Designing a nanobody against a Streptomyces XRE-family regulator

The target was a transcriptional regulator from Streptomyces with an XRE-family helix-turn-helix domain. The sequence used, which may be just one domain of the protein, was: MKMRAARRTARLTQQQLADRIECEVKSISRWENGYRAPDLNDLIRIADALGVPLADLVRDPAAGAGDPPAAGR

The site took in a loop running from G34 to D39, the helical residues L40, N41, L43 and I44 just after it, and a later stretch from L54 to P61. Near the chain's start, M1 and M3 also belonged to it, as did W31.

The binder was a nanobody of 121 residues, which began as: QVQLQESGGGLVQAGGSLRLSCAASGRTLSTFSVGWFRQAPGKEREFVAAIRWSDGTTNYADSVKGRFTISRDNAKNTVYLQMNSLKPEDTAVYYCAAVDLSSPSIYYLYWGQGTQVTVSS

Modelled complex:
Amino acid sequence: MKMRAARRTARLTQQQLADRIECEVKSISRWENGYRAPDLNDLIRIADALGVPLADLVRDPAAGAGDPPAAGR
Amino acid sequence: QVQLQESGGGLVQAGGSLRLSCAASGRTLSTFSVGWFRQAPGKEREFVAAIRWSDGTTNYADSVKGRFTISRDNAKNTVYLQMNSLKPEDTAVYYCAAVDLSSPSIYYLYWGQGTQVTVSS
């Protein structure tokens, strides 16, 4: 799932998201437009700020049926 | 496709040290951000540390700063977590996770199977 869609579903602007995770709004813009990739910590902070599981921002590769979801889901 | 295998967990006394390893196979980690999460019984999984492979940038949870160090070894395609000054509160299953950053459109997240760390008082 793309970061922009999750942010819009939460009804947050880029600035509001940036304020929640205490980063520059240009970082959000660059991540959403593909100019810079977020690292794992960035993705976690974004998921927490949006109130969604991390799985909504990333795709679980098809490694076979029944790959365990993140423990603690 | 990437497979992650953690090792190095075990039982250790409070104040002790452990080094966890996360060996990756299938692909090199050069375009990944790789990190560690942990989950104690009855608690939600929490972030511990991560390293961006391309530039070596690290991030740590506040609860582990100064005690844990994440590092990488390109030749072995492996990420390490050096855990010093361990506390009983660090007791958990530790999971390696890697997110593939090679495509700006879609990020793929891979998880290891977990390794148990138990810190006795």

Both chains are numbered sequentially, without an antibody numbering scheme. All structures and binding effects here were computed rather than measured, and they may be mistaken. The starting design could not be placed on the target with confidence. Each step mutated the running best and was compared with it.

The first step was L101→W in the binder's CDR3, and it ranked worse. Neither the leucine nor the much larger tryptophan version had a trustworthy position on the target, so there were no contacts to explain the difference. The starting design remained the running best.

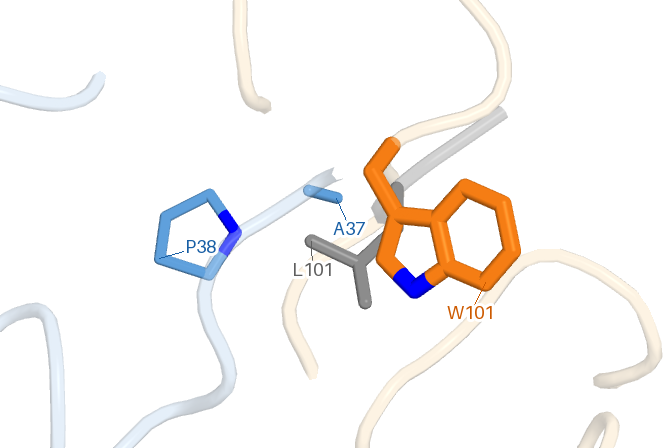
L101→W near target A37 and P38, with the old side chain in gray, the new one in orange and the target's residues in blue. The close-ups each come from a single predicted structure, whose polar contacts are dashed; the text goes by what most predictions agree on, which may be fewer bonds.

Next came G35→Y in CDR1 together with R52→Y in CDR2, which gave a poorer predicted binder. The pair added two aromatic rings and removed a positive charge. The binding geometry was still uncertain, and neither mutation could be singled out as the cause. Both were dropped.

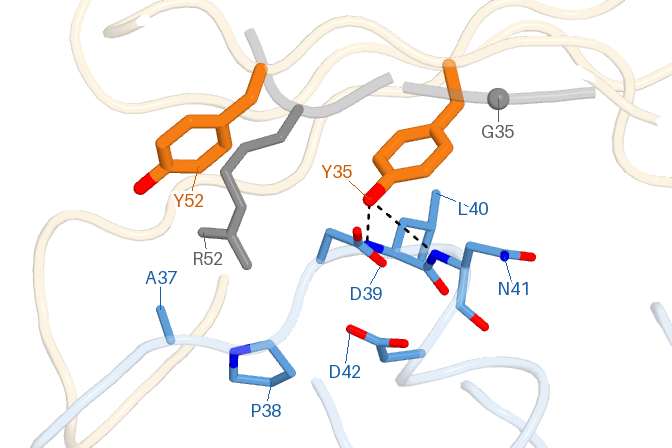
G35→Y and R52→Y, with the target stretch from A37 to D42.

The mutation L109→I, in CDR3, ranked better. The nanobody now had a well-defined place on the target. Its I109 rested against target V58 and D60 and made a backbone-to-backbone hydrogen bond with target R59. Isoleucine branches close to the main chain and tends to favor an extended backbone, which may have suited this pairing, although there were no reliable earlier contacts to compare. This design became the running best.

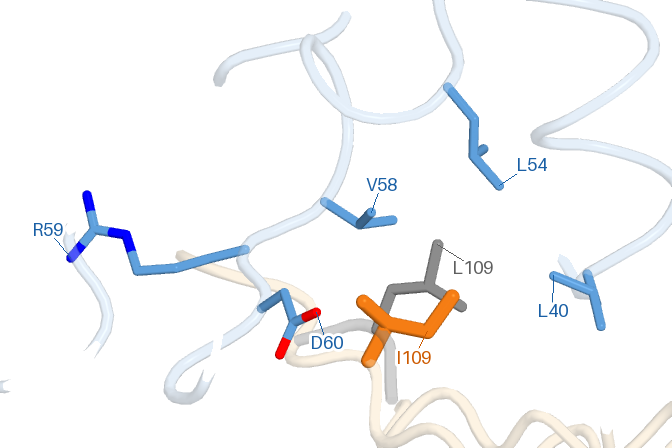
L109→I beside target V58, R59 and D60.

The following step combined Y108→D with I109→L in CDR3 and was expected to reduce affinity. Binder Y108 had lain against target R59 and P61. The aspartate still touched P61 and formed a salt bridge with R59, while the restored leucine kept V58 and the backbone bond but lost D60. A new salt bridge was therefore no guarantee of a better design. The loss of the ring, the return to leucine or both could have been responsible, and Y108 and I109 stayed.

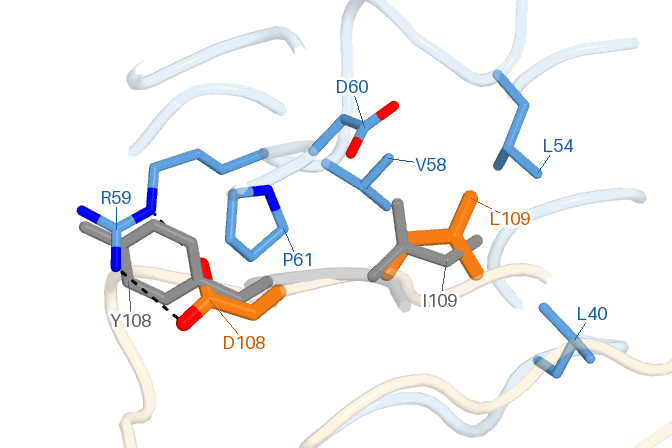
Y108→D and I109→L, with target V58, R59, D60 and P61.

With V99→W and I106→W, both in CDR3, the design ranked far worse. Binder V99 had touched target L43, and I106 had leaned on target R59. With tryptophan at both positions, the complex was no longer modelled reliably. At least one ring may have been too bulky for its space, but this step could not say which. Neither was kept.

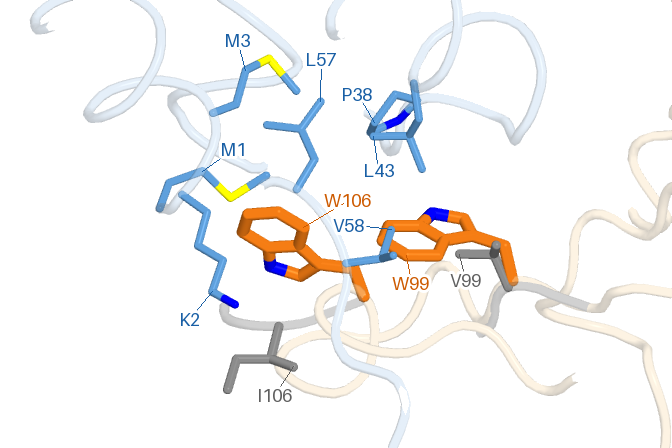
V99→W and I106→W laid onto the earlier design's pose, near target M1, M3, P38, L43 and L57.

Then S33→T, in CDR1, made a much poorer predicted binder. The serine had sat against target D39 and L40 and formed a hydrogen bond with the backbone of L40. Threonine also has a hydroxyl, yet the nanobody lost its defined placement. Perhaps the extra methyl group did not fit so close to the target's main chain. Serine was retained.

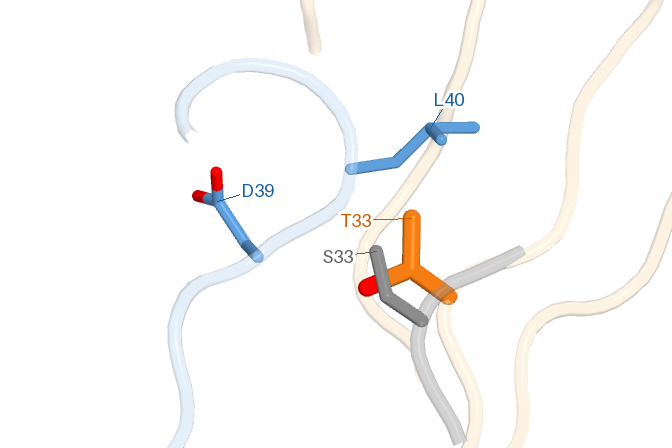
S33→T next to target D39 and L40.

The CDR3 pair P104→A and Y107→W was expected to enhance affinity. Binder Y107 had touched target M1, A37 and P38. The tryptophan kept these, along with the backbone hydrogen bond to target R59, and also reached M3, W31, L43 and L57. Those side chains form a largely nonpolar patch, which a broad indole ring is well suited to cover.

Meanwhile, binder A104 added target R36 to the G34 contact that proline had made, and binder L101 came to touch target D39. The wider reach of the tryptophan was a tempting explanation, but the two mutations were never tried separately, so the credit belonged to the pair. Both entered the running best.

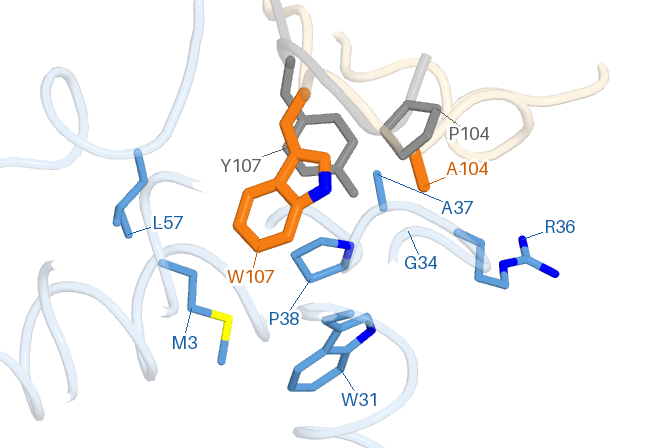
P104→A and Y107→W, with target M3, W31, G34, R36, A37, P38 and L57.

On its own, R52→Y in CDR2 ranked far worse. In the running best, the arginine formed a salt bridge with target D39. Tyrosine cannot supply that positive charge, and the variant had no dependable binding geometry. This suggested that the charge pair helped to locate the nanobody, so R52 stayed.

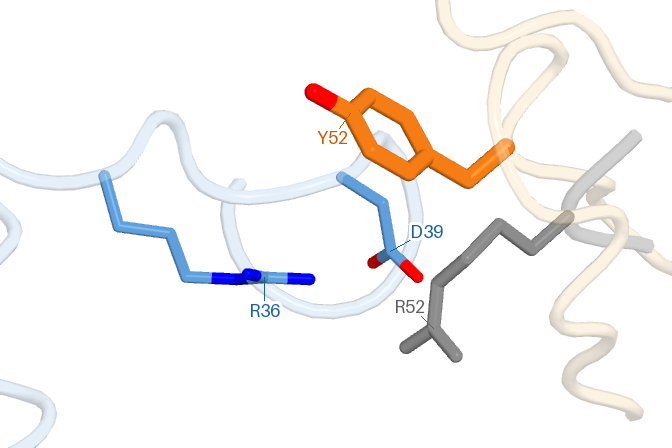
R52→Y, with target R36 and D39.

The next step, S33→A, was expected to reduce affinity sharply. The CDR1 serine was touching target D39 and still bonded to the backbone of target L40. Alanine takes away only the hydroxyl, and that was enough to leave the complex uncertain. Crowding could hardly explain a smaller side chain faring so badly, which pointed to the hydrogen bond.

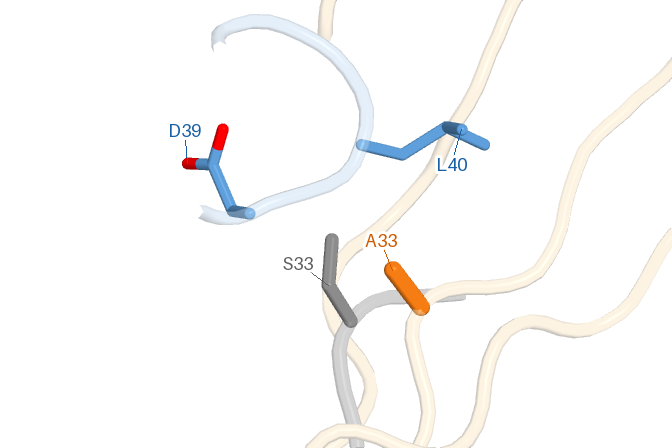
S33→A beside target D39 and L40.

At the same position, S33→I also gave a far poorer predicted binder. Isoleucine might seem a natural neighbor for target L40, but it is branched like threonine and lacks a hydroxyl like alanine. It probably combined both drawbacks, and no convincing complex emerged.

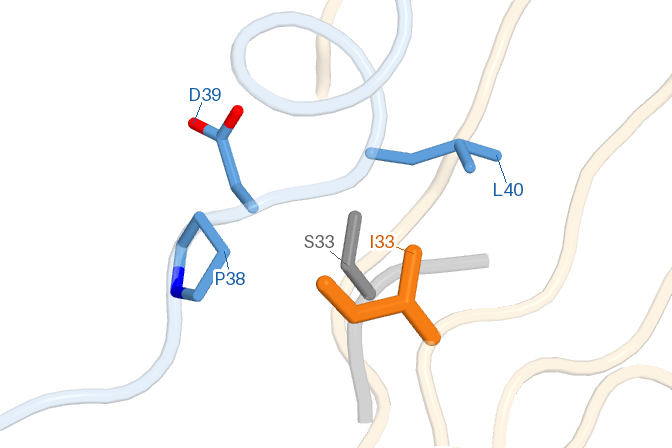
S33→I, with target P38, D39 and L40.

With S33→R, the design again ranked far worse. Arginine could in principle pair with the nearby target D39, but the nanobody could not be positioned with any certainty. A long, charged side chain was presumably no substitute for a short hydrogen bond to the main chain. The running best kept its serine.

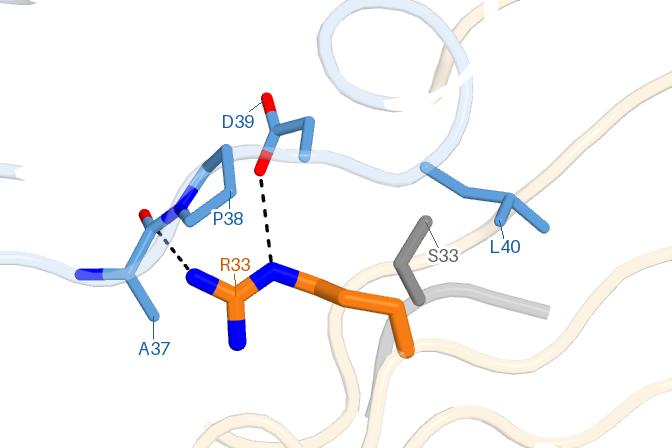
S33→R, with target A37, P38, D39 and L40.

Back in CDR3, V99→L produced a better predicted binder. The valine had by now been touching target L40 and L43, and leucine held both while extending to D39. Elsewhere, binder S33 regained its contact with target L40, and binder W107 lost its contact with target A37. One extra carbon seemed to fill the space beside the two target leucines more fully, a far more modest enlargement than the tryptophan tried earlier. L99 joined the running best.

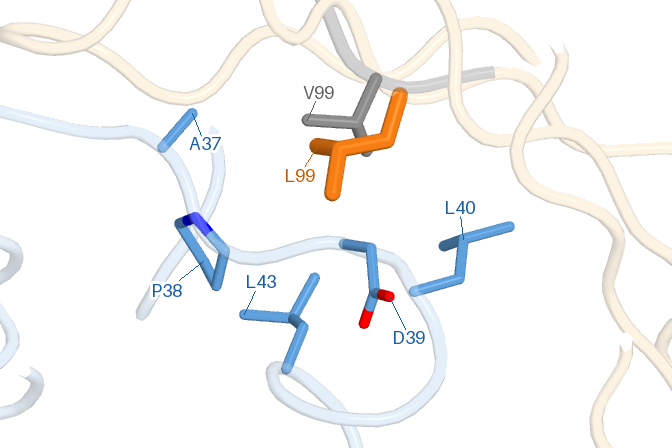
V99→L beside target D39, L40 and L43.

Pairing S33→T in CDR1 with I109→E in CDR3 was expected to reduce affinity greatly. The serine had supplied the bond to target L40, and the isoleucine had lain along target V58 and D60. The variant had no reliable placement. A glutamate near D60 might be repelled, but threonine alone had already unsettled an earlier design, so the effect of the glutamate remained unknown. Both were discarded.

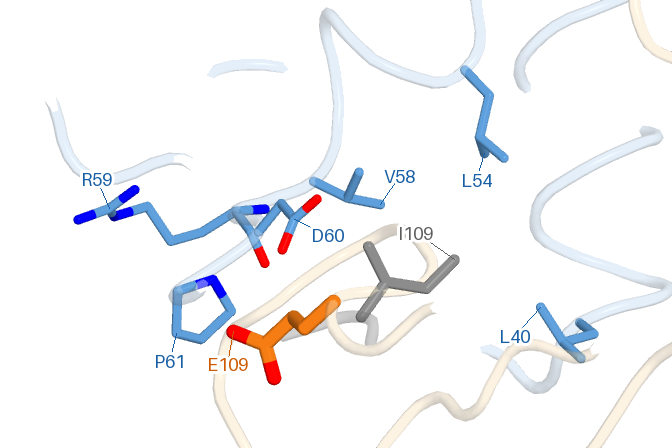
I109→E laid onto the earlier design's pose, near target V58, R59 and D60.

The single CDR3 mutation W107→E ranked far worse. Here the complex stayed well defined, so the losses could be traced. Glutamate kept target P38 and the backbone bond to R59, and it picked up V58, but it gave up M1, M3, W31, L43 and L57. Binder W111 also lost touch with target L54. The backbone bond evidently could not compensate for putting a smaller, charged group on a nonpolar patch. W107 stayed.

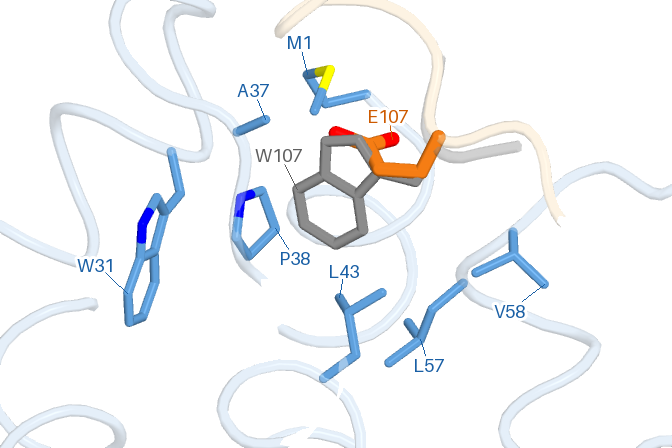
W107→E, with target M1, W31, P38, L43, L57 and V58.

When I106→G accompanied W107→E, the result was a much poorer predicted binder than the running best. This time the nanobody's position became uncertain as well. Glycine removed the side chain that had leaned on target R59 and probably made CDR3 more flexible. That may have compounded the loss of the tryptophan, though the glycine was never tested alone. Neither mutation went forward.

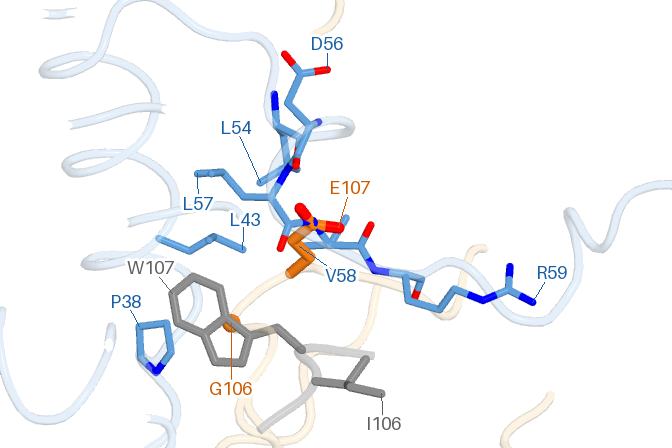
I106→G and W107→E laid onto the earlier design's pose, near target P38, L43, L57 and R59.

In CDR1, G35→D was expected to reduce affinity by a large margin. The glycine had only grazed target L40, whereas the aspartate pressed against it, and the nanobody shifted. Binder F47 gained a contact with target N41, and binder I109 gained one with L40. However, S33 lost both its contact and its hydrogen bond with L40, and binder A50 lost L40 too. A charged side chain had apparently intruded on the space that this target leucine needed, and G35 was kept.

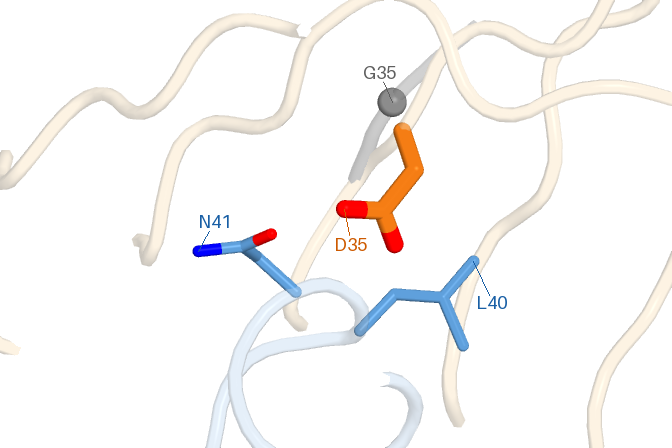
G35→D with the old binder laid onto the new pose, beside target L40 and N41.

The best design overall was the one reached with V99→L. It carried L109→I, P104→A, Y107→W and V99→L, all in CDR3, ranked far better than the start and had a confidently predicted interface. Its sequence was: QVQLQESGGGLVQAGGSLRLSCAASGRTLSTFSVGWFRQAPGKEREFVAAIRWSDGTTNYADSVKGRFTISRDNAKNTVYLQMNSLKPEDTAVYYCAALDLSSASIWYIYWGQGTQVTVSS

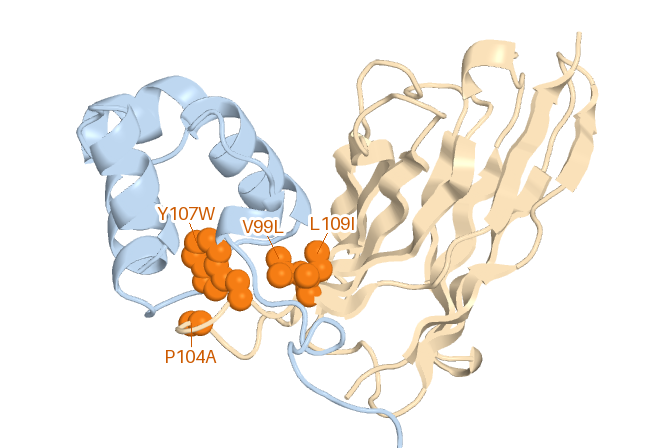
The whole final complex, with the target in pale blue, the binder in pale orange and the side chains that differ from the start as orange spheres.

So what did this target want from a binder? Around target D39 and L40, the predictions favored a precise fit: serine at binder position 33 for the backbone hydrogen bond, arginine at 52 for the salt bridge, glycine at 35 to leave room, and leucine at 99 against L40 and L43. Binder F37, F47 and A50 completed the nonpolar cover over target L40 and I44, though they were never varied.

Across the patch formed by target M1, M3, W31, P38, L43 and L57, the predictions favored a large aromatic side chain, W107, which arrived together with the small A104. Along target V58 to P61, they favored backbone pairing of binder positions 107 and 109 with R59, with isoleucine at 109 and with I106 and Y108 lying against R59. They argued against any tested replacement of S33, against losing the charge of R52, against acidic side chains at 35 or 107, and against tryptophans at 99 and 106 together.